Antibody Fv design against a carrier domain-containing protein from Bacillota

Target sequence: MERKEIIEKLIEFASLAFKVDASTLSEDTNLNELGTASMQRVSMTASIENEFDVMIPVARFGQFETISKLADYIEEEA

Starting design, with the heavy and light chains each numbered sequentially: VH: EVQLVESGGGLVQPGGSLRLSCAASGFSIGDAQLHWVRQAPGKGLEWVAYIIAPLNFRYYADSVKGRFTISADTSKNTAYLQMNSLRAEDTAVYYCARGQFIEISPYEDLFIIDYWGQGTLVTVSS VL: DIQMTQSPSSLSASVGDRVTITCRASQSIDEALAWYQQKPGKAPKLLIYSADKLHSGVPSRFSGSRSGTDFTLTISSLQPEDFATYYCQQTFMRPYTFGQGTKVEIK

A model of the two together, with the target as the first chain:
């Protein structure tokens, strides 16, 4: 899967998890600023794990910060 | 008061099916995760599956994957475990439990299981 | 899967004794370790989460600590109600595996 497609999926997942319009998101969006509820971060990690067959411990999700950094991780682990 | 009540256990033949229920009260399962954990007689605890109800996201231990299905009905505040193709090694007390994620430091979330039901016994024997 | 190796598998102790139970993770799990108490015929009860944080209503004689992938549950002065089986669980990543348990018995 190309990086462009990974980023498009990550934007979709962030839009769903954090309940924001996908058009307001980019690969540089800081995910830690989108929402305050733990379940929103859990939801996004679950979507990523299911789509890309990678493992993301919820406890470490905040360390990625941006969609671009998540895409880097997914490319390395996929 | 948080309560979880399992039901539906019983005796079943190998290859048979059984559906367990976990009725929750004192919280909404839509705000939490529901887990199934089992304990074979005289043995330790084995994590089986969980569901994040609003996402219908499910994950299964390898020992039950393809045979068990976890589901939830948020309108009834109840989770279910459909167990198919049952084997002798599935004999256990099955607990449902509430899982919650809590933020223990900025953007660092930790999972806890803070409440358990009483368990329901499933015996798989000819 | 992350394997949790718990030791000892059983121990005998007297009321008032200091009891230490250990749990080792097969890989890093940060602080994502819980301890449970289970009495015969009862469901497990959460004691400690995040390696060293006491769950609400749990007596202060219970404590947890971490050194790398080694985790310790300590009961500073064993009480009659503390005779039970204790389990650790990693809460870092699925599947959320348990240790095999430690039975604490009356000497």
């Amino acid at each position: 899967m190309e990086r462009k497609e990974i980023i498009e999926k990550l934007i979709e997942f962030a839009s769903l998890a954090f309940k924001v319009d996908a058009s307001t998101l980019s690969e540089d969006t800081n995910l830690n600023e989108l929402g305050t509820a733990s379940m929103q971060r859990v939801s996004m990690t679950a979507s990523i794990e299911n789509e890309f067959d990678v493992m993301i411990p919820v406890a470490r999700f905040g360390q990625f910060e941006t969609i671009s950094k998540l895409a880097d991780y997914i490319e390395e682990e996929a | 008061e948080v309560q979880l009540v399992e039901s539906g256990g019983g005796l079943v033949q190998p290859g048979g099916s059984l559906r367990l229920s976990c009725a929750a009260s004192g919280f909404s399962i839509g705000d939490a995760q529901l887990h199934w954990v089992r304990q074979a007689p005289g043995k330790g605890l084995e994590w089986v599956a969980y569901i994040i109800a609003p996402l219908n996201f499910r994950y299964y231990a390898d020992s039950v994957k393809g045979r068990f299905t976890i589901s939830a009905d948020t309108s009834k505040n109840t989770a279910y475990l459909q167990m198919n193709s049952l084997r002798a090694e599935d004999t256990a007390v099955y607990y449902c439990a509430r899982g919650q994620f809590i933020e223990i430091s900025p953007y660092e979330d930790l999972f806890i299981i803070d409440y358990w039901g009483q368990g329901t016994l499933v015996t798989v024997s000819s | 899967d992350i394997q949790m190796t718990q030791s000892p598998s059983s121990l005998s102790a007297s009321v008032g004794d200091r009891v230490t139970i250990t749990c080792r993770a097969s890989q890093s799990i940060d602080e994502a370790l819980a301890w449970y108490q289970q009495k015969p015929g009862k469901a497990p009860k959460l004691l400690i989460y995040s390696a060293d944080k006491l769950h609400s209503g749990v007596p202060s004689r219970f404590s947890g600590s971490r050194s790398g992938t080694d985790f310790t549950l300590t009961i500073s002065s064993l009480q009659p109600e503390d005779f039970a089986t204790y389990y650790c669980q990693q809460t870092f990543m699925r599947p959320y595996t348990f240790g095999q348990g430690t039975k604490v018995e009356i000497k």

All structures and binding effects described here were predicted by computation rather than measured.

1. The first candidate carried heavy Tyr107→Thr, in CDR-H3, where the tyrosine lay against target Asn32. It ranked lower than the starting design, which remained the working design. Threonine still reached Asn32, so no contact was lost outright. A short, branched side chain probably offered the asparagine less surface than a flat aromatic ring did.

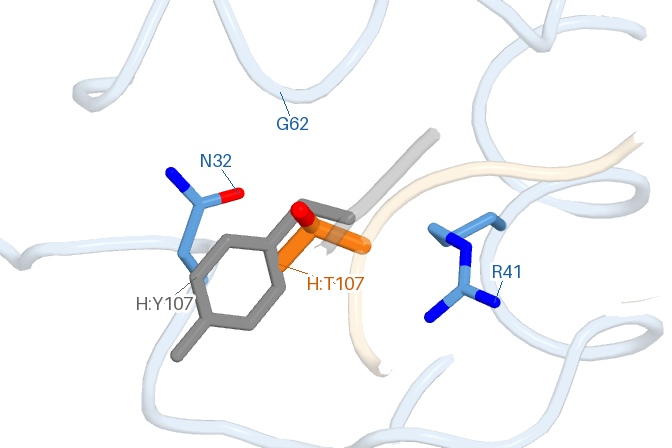
Heavy Tyr107→Thr near target Asn32, Arg41 and Gly62, with the old side chain in gray, the new one in orange and target residues in blue. Dashes in these pictures mark polar contacts in a single prediction; the description keeps to bonds found in a majority of the models.

2. Heavy Tyr107→Phe/Asp109→Glu changed the same position together with a nearby aspartate. While Tyr107 touched target Asn32, Asp109 hydrogen-bonded to target Ser38, formed a salt bridge with Arg41, packed against Ser38 and Val58, and made a backbone-to-backbone hydrogen bond with Ala59. The pair was computed to be strongly unfavorable and was discarded. The candidate could not be placed reliably on the target, leaving no new contacts to examine. The aspartate's many interactions made it the likelier source of trouble, but this candidate alone could not separate the mutations.

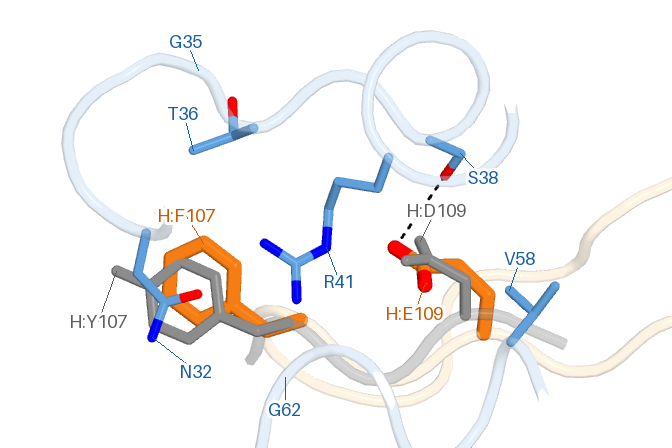
Heavy Tyr107→Phe/Asp109→Glu, with target residues including Asn32, Ser38, Arg41 and Val58.

3. Light Asp30→Ile replaced a CDR-L1 residue that formed a salt bridge with target Arg60. The mutation was expected to reduce affinity and was not kept. Isoleucine only grazed target Ala59. Nearby, light Phe92 gained contact with Ala59, while light Met93 lost contact with target Met55. The likely cost was the salt bridge, since a hydrocarbon side chain cannot balance an arginine's positive charge.

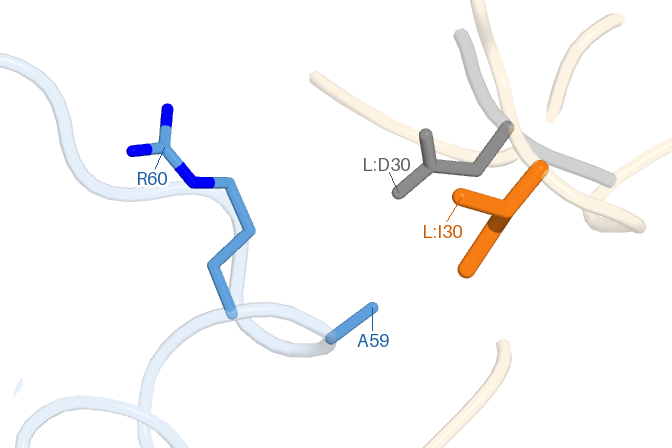
Light Asp30→Ile beside target Ala59 and Arg60.

4. Heavy Ile52→Leu, in CDR-H2, altered a residue that made only glancing contact with target Met39, Val42 and Ala46. The candidate ranked about level with the working design, which stayed as it was. Leucine settled more closely against Met39 and Val42, but the added packing brought no clear predicted benefit. The position apparently tolerated either of these equally sized hydrophobic side chains.

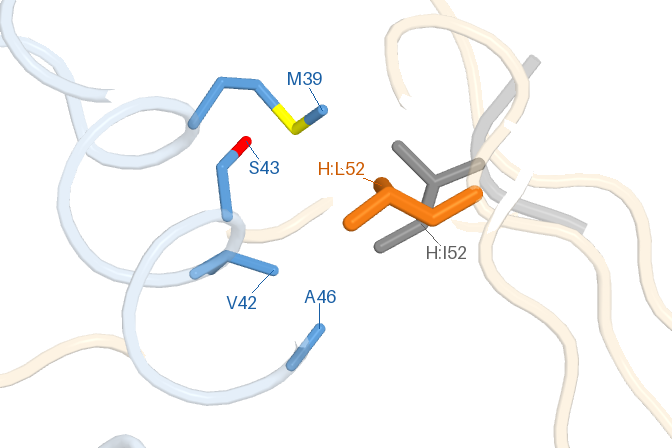
Heavy Ile52→Leu with target Met39, Val42, Ser43 and Ala46.

5. Heavy Phe101→Leu/Ser105→Pro made two changes in CDR-H3. The phenylalanine rested on target Val42 and Val58, whereas the serine had no persistent contact with the target. This candidate ranked much lower and was dropped. No dependable binding arrangement emerged for it. Proline restricts the backbone and removes an amide hydrogen, so it may have distorted the loop even from a position off the interface. The loss of the aromatic ring was another possible cause.

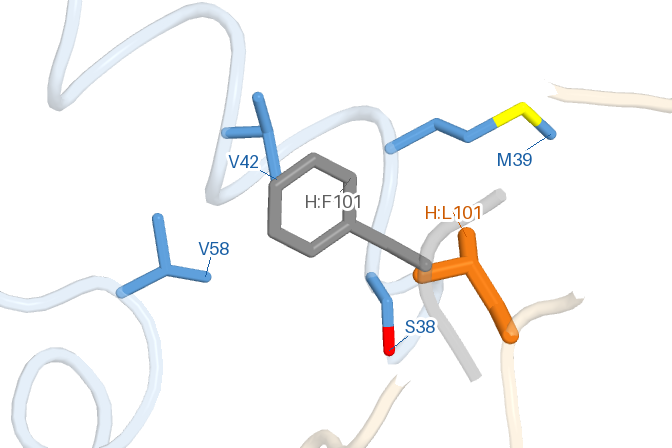
Heavy Phe101→Leu with target Ser38, Met39, Val42 and Val58.

6. Heavy Asp109→Glu was next tested alone, at the residue that engaged target Ser38, Arg41, Val58 and Ala59. It was expected to reduce affinity sharply, and aspartate was retained. As with candidate 2, the position of the antibody on the target was uncertain, and this mutation was evidently enough to produce that effect. Glutamate has the same charge but is longer by one methylene group. That length probably prevented the carboxylate from meeting Ser38 and Arg41 while the backbone stayed paired with Ala59.

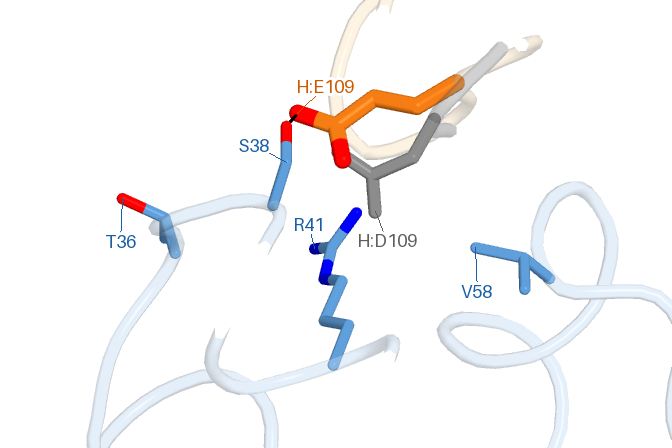
Heavy Asp109→Glu among target Thr36, Ser38, Arg41 and Val58.

7. Heavy Glu108→Val changed the neighboring CDR-H3 residue, which lay against target Ala59. The mutation was expected to enhance affinity, and the candidate became the working design. Valine kept the contact with Ala59. The glutamate had formed no salt bridge with the target, so a compact nonpolar side chain plausibly suited the alanine's methyl group better and avoided the cost of partly burying a charge.

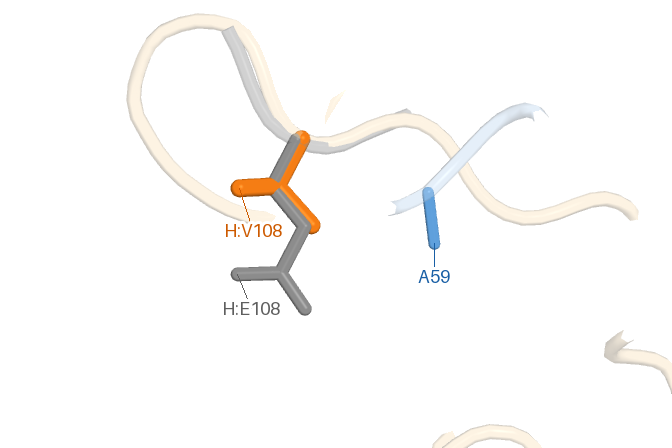
Heavy Glu108→Val next to target Ala59.

8. Heavy Tyr107→Phe was combined with light Phe92→Leu, in CDR-L3. The tyrosine contacted target Asn32, and the phenylalanine contacted target Pro57 and Arg60. Together the mutations were computed to be favorable, and both entered the working design. Each new residue kept its predecessor's partners. Light Ser28 now hydrogen-bonded to Arg60 through backbone, in place of its earlier bond, and light Arg94 lost its packing against target Glu49 while keeping their salt bridge. The tyrosine hydroxyl thus seemed dispensable, and leucine may have fitted more easily beside Pro57, but the gain could not be assigned to either mutation.

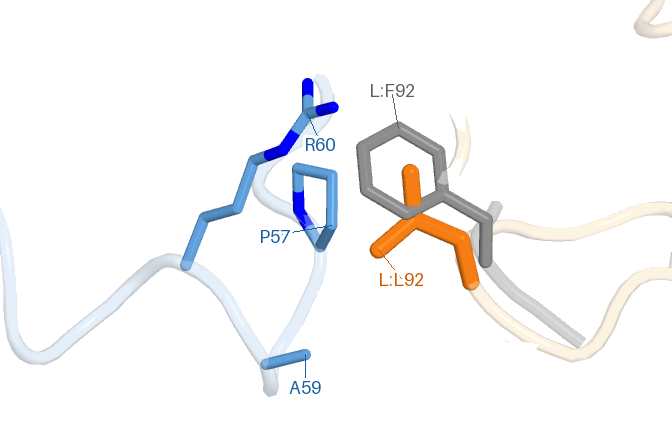
Light Phe92→Leu with target Pro57, Ala59 and Arg60.

9. Heavy Phe111→Trp enlarged a CDR-H3 residue that had no stable contact with the target. The change was computed to be roughly neutral and was not adopted. Tryptophan likewise made no lasting contact, and light Leu92 lost its packing against target Arg60. In this setting, the larger ring seemed to be accommodated without adding anything to the interface.

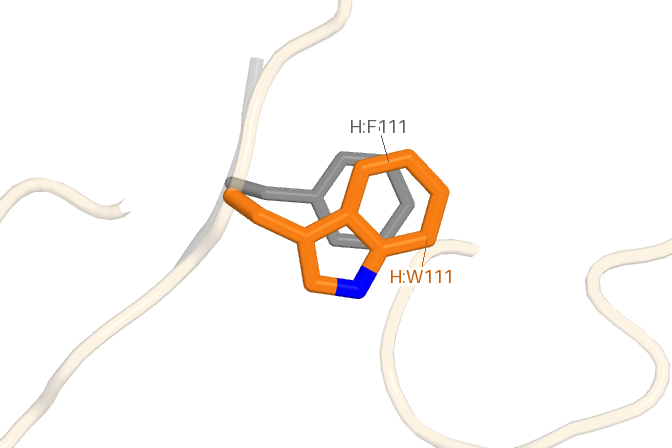
Heavy Phe111→Trp, with no target residue close enough to be drawn.

10. Light Asp30→Glu/Arg94→Ile altered two charged residues. Asp30 formed a salt bridge with target Arg60, and Arg94, in CDR-L3, formed one with target Glu49. The candidate ranked far below the working design and was set aside. Glu30 preserved the bridge to Arg60, but Ile94 lay against target Met55 and could not pair with Glu49. Heavy Leu55 also lost contact with target Met39 and Val42, as did light Met93 with target Met55. Removal of the Glu49 bridge was the most plausible cause, although neither mutation was tested alone.

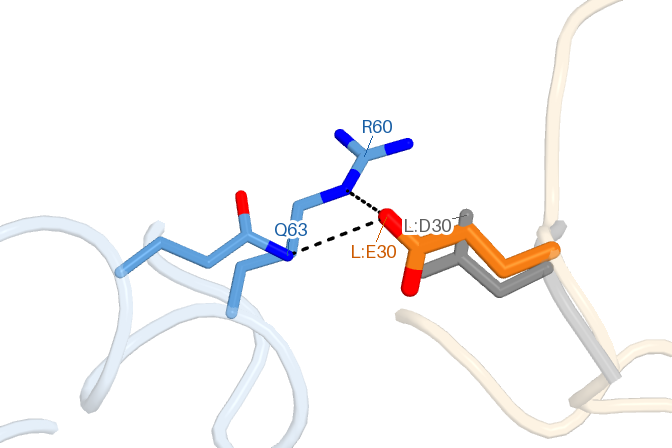
Light Asp30→Glu near target Arg60 and Gln63.

11. Light Asp30→Glu/Met93→Val paired the same glutamate with a different CDR-L3 mutation. Asp30 was the partner of target Arg60, and Met93 covered target Met55 and Pro57. The combination was computed to be unfavorable, so the working design was unchanged. Glu30 again held the salt bridge and Val93 touched both of the methionine's partners, while light Leu92 lost contact with Arg60. These small differences did not clearly explain the result. Valine may have covered the hydrophobic patch less fully, or the longer acid may have disturbed the arrangement around Arg60.

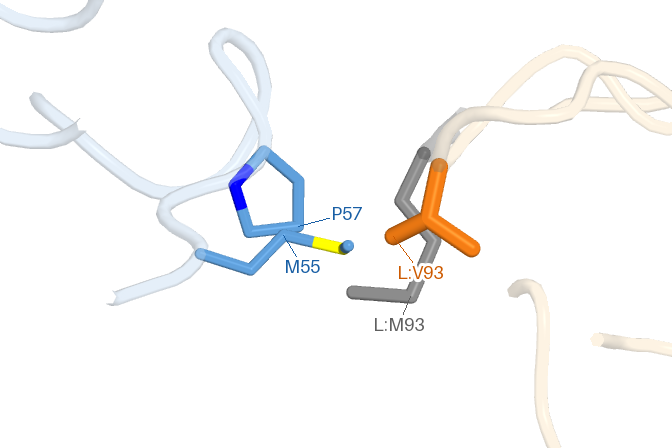
Light Met93→Val against target Met55 and Pro57.

12. Heavy Phe101→Leu/Phe111→Trp brought together two mutations seen earlier in separate candidates. Phe101 packed against target Val42 and Val58, and Phe111 had no steady partner on the target. This candidate ranked higher and became the working design. Leu101 left Val58 and contacted Ser38, Met39 and Val42, while Trp111 now reached Val42 as well. Since tryptophan alone had been neutral, the smaller leucine may have made room for it, although leucine could also have helped on its own. The result pointed to the proline as the likelier problem in candidate 5.

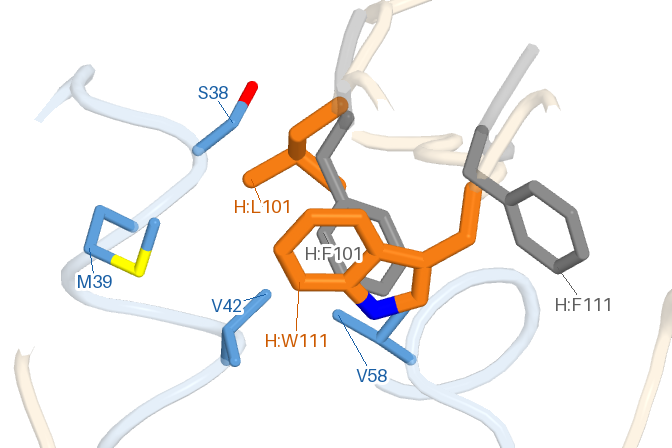
Heavy Phe101→Leu/Phe111→Trp with target Ser38, Met39, Val42 and Val58.

13. Heavy Glu103→Leu/light Arg94→Leu placed leucine at a charged position in each chain. Glu103, in CDR-H3, formed a salt bridge with target Arg41, while Arg94 paired with target Glu49 and lay against Met55. A large reduction in affinity was expected, and neither mutation was kept. Leu103 merely brushed Ser38 and Arg41, Leu94 retained only the Met55 contact, and heavy Phe57 lost contact with target Asn50. Nonpolar packing apparently could not make up for the lost charge pairs. The share due to each was unresolved, but the result agreed with candidate 10, which also lacked Arg94.

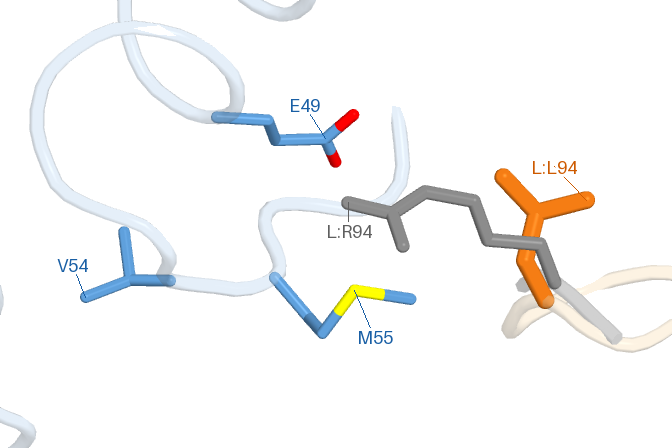
Light Arg94→Leu with target Glu49, Val54 and Met55.

14. Light Asp30→His returned to the aspartate that paired with target Arg60. The mutation was computed to be highly unfavorable and was rejected. Histidine made only marginal contact with Arg60, and the backbone hydrogen bond between light Ser28 and that arginine disappeared too. Histidine is polar but mostly uncharged at neutral pH. Taken with the isoleucine of candidate 3, it suggested that this position needed a negative charge and that polarity alone was insufficient.

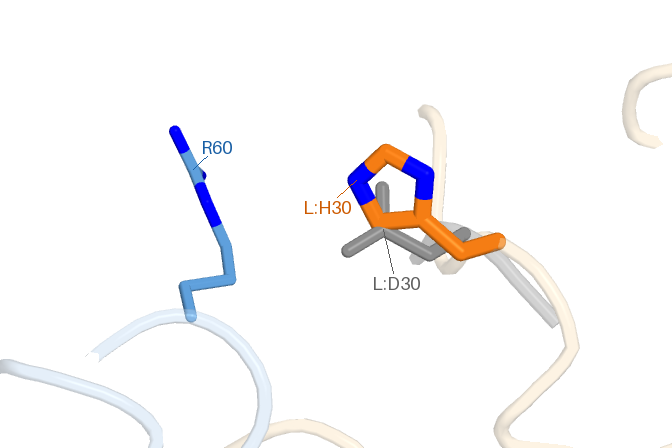
Light Asp30→His beside target Arg60.

15. Light Met93→Phe put an aromatic ring in place of the methionine lying on target Met55 and Pro57. Predicted affinity was essentially unchanged, and methionine stayed in the working design. Phenylalanine kept both contacts and extended to target Arg60, but light Ser28 lost its backbone hydrogen bond to that residue. The gain and loss may have offset each other, and the patch appeared to accept either large hydrophobic side chain.

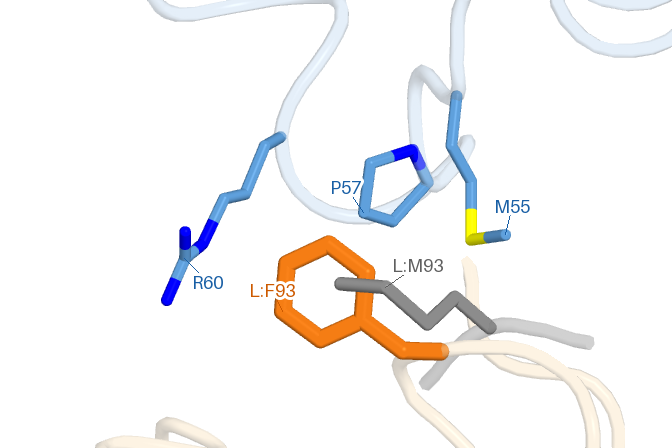
Light Met93→Phe with target Met55, Pro57 and Arg60.

16. Heavy Glu103→Gln/light Leu92→Met changed the salt-bridge partner of target Arg41 and the leucine resting on target Pro57 and Arg60. The candidate ranked lower and was not carried forward. Gln103 only skimmed target Thr36, Ser38 and Arg41, whereas Met92 kept the leucine's contacts and added Ala59. Glutamine resembles glutamate in shape but lacks its charge, so the missing salt bridge was the likelier cause, consistent with candidate 13. A contribution from the methionine could not be excluded.

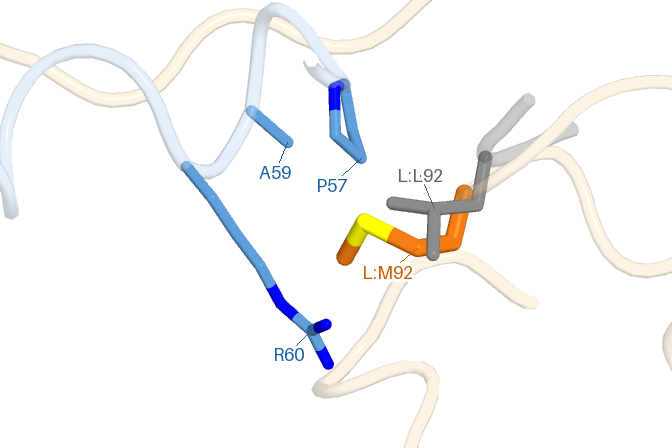
Light Leu92→Met with target Pro57, Ala59 and Arg60.

Candidate 12 was the best design overall. It carried heavy Phe101→Leu/Tyr107→Phe/Glu108→Val/Phe111→Trp and light Phe92→Leu, ranked far higher than the starting design, and had a confidently predicted interface.

Final design: VH: EVQLVESGGGLVQPGGSLRLSCAASGFSIGDAQLHWVRQAPGKGLEWVAYIIAPLNFRYYADSVKGRFTISADTSKNTAYLQMNSLRAEDTAVYYCARGQLIEISPFVDLWIIDYWGQGTLVTVSS VL: DIQMTQSPSSLSASVGDRVTITCRASQSIDEALAWYQQKPGKAPKLLIYSADKLHSGVPSRFSGSRSGTDFTLTISSLQPEDFATYYCQQTLMRPYTFGQGTKVEIK

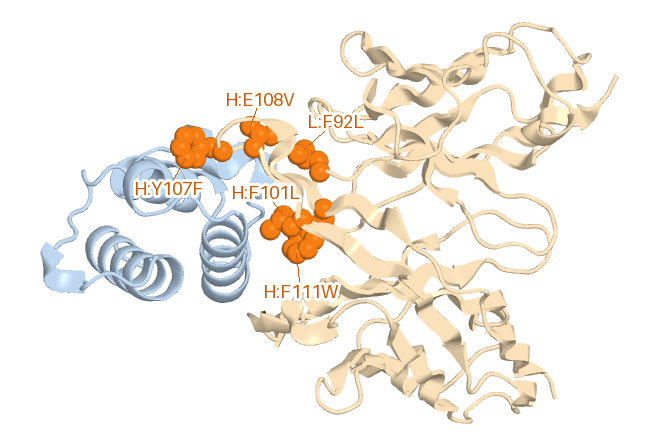
The final complex, with the target in pale blue, the binder in pale orange and the side chains that differ from the starting design as orange spheres.

For this target, the predictions favored keeping a set of charge pairs while refining the nonpolar packing among them. Heavy Asp109, which joined target Ser38, Arg41, Val58 and Ala59, appeared to need the short reach of aspartate. An acid at light 30 suited target Arg60, with aspartate the best-supported choice. Heavy Glu103 opposite target Arg41 and light Arg94 opposite target Glu49 were also favored, although that evidence came only from paired mutations.

Elsewhere the predictions favored hydrophobic side chains of suitable size: valine at heavy 108 against target Ala59, an aromatic ring at heavy 107 against Asn32, and leucine at heavy 101 together with tryptophan at heavy 111 around Val42. Leucine at light 92 and methionine or phenylalanine at light 93 covered the surface formed by target Met55, Pro57 and Arg60. Heavy Pro54, Leu55 and Phe57, which were never varied, completed the packing along the target's Met39 to Asn50 stretch. The changes to avoid, on these predictions, were lengthening heavy Asp109, neutralizing a salt-bridge partner, shrinking heavy 107 to threonine and, more tentatively, placing proline at heavy 105.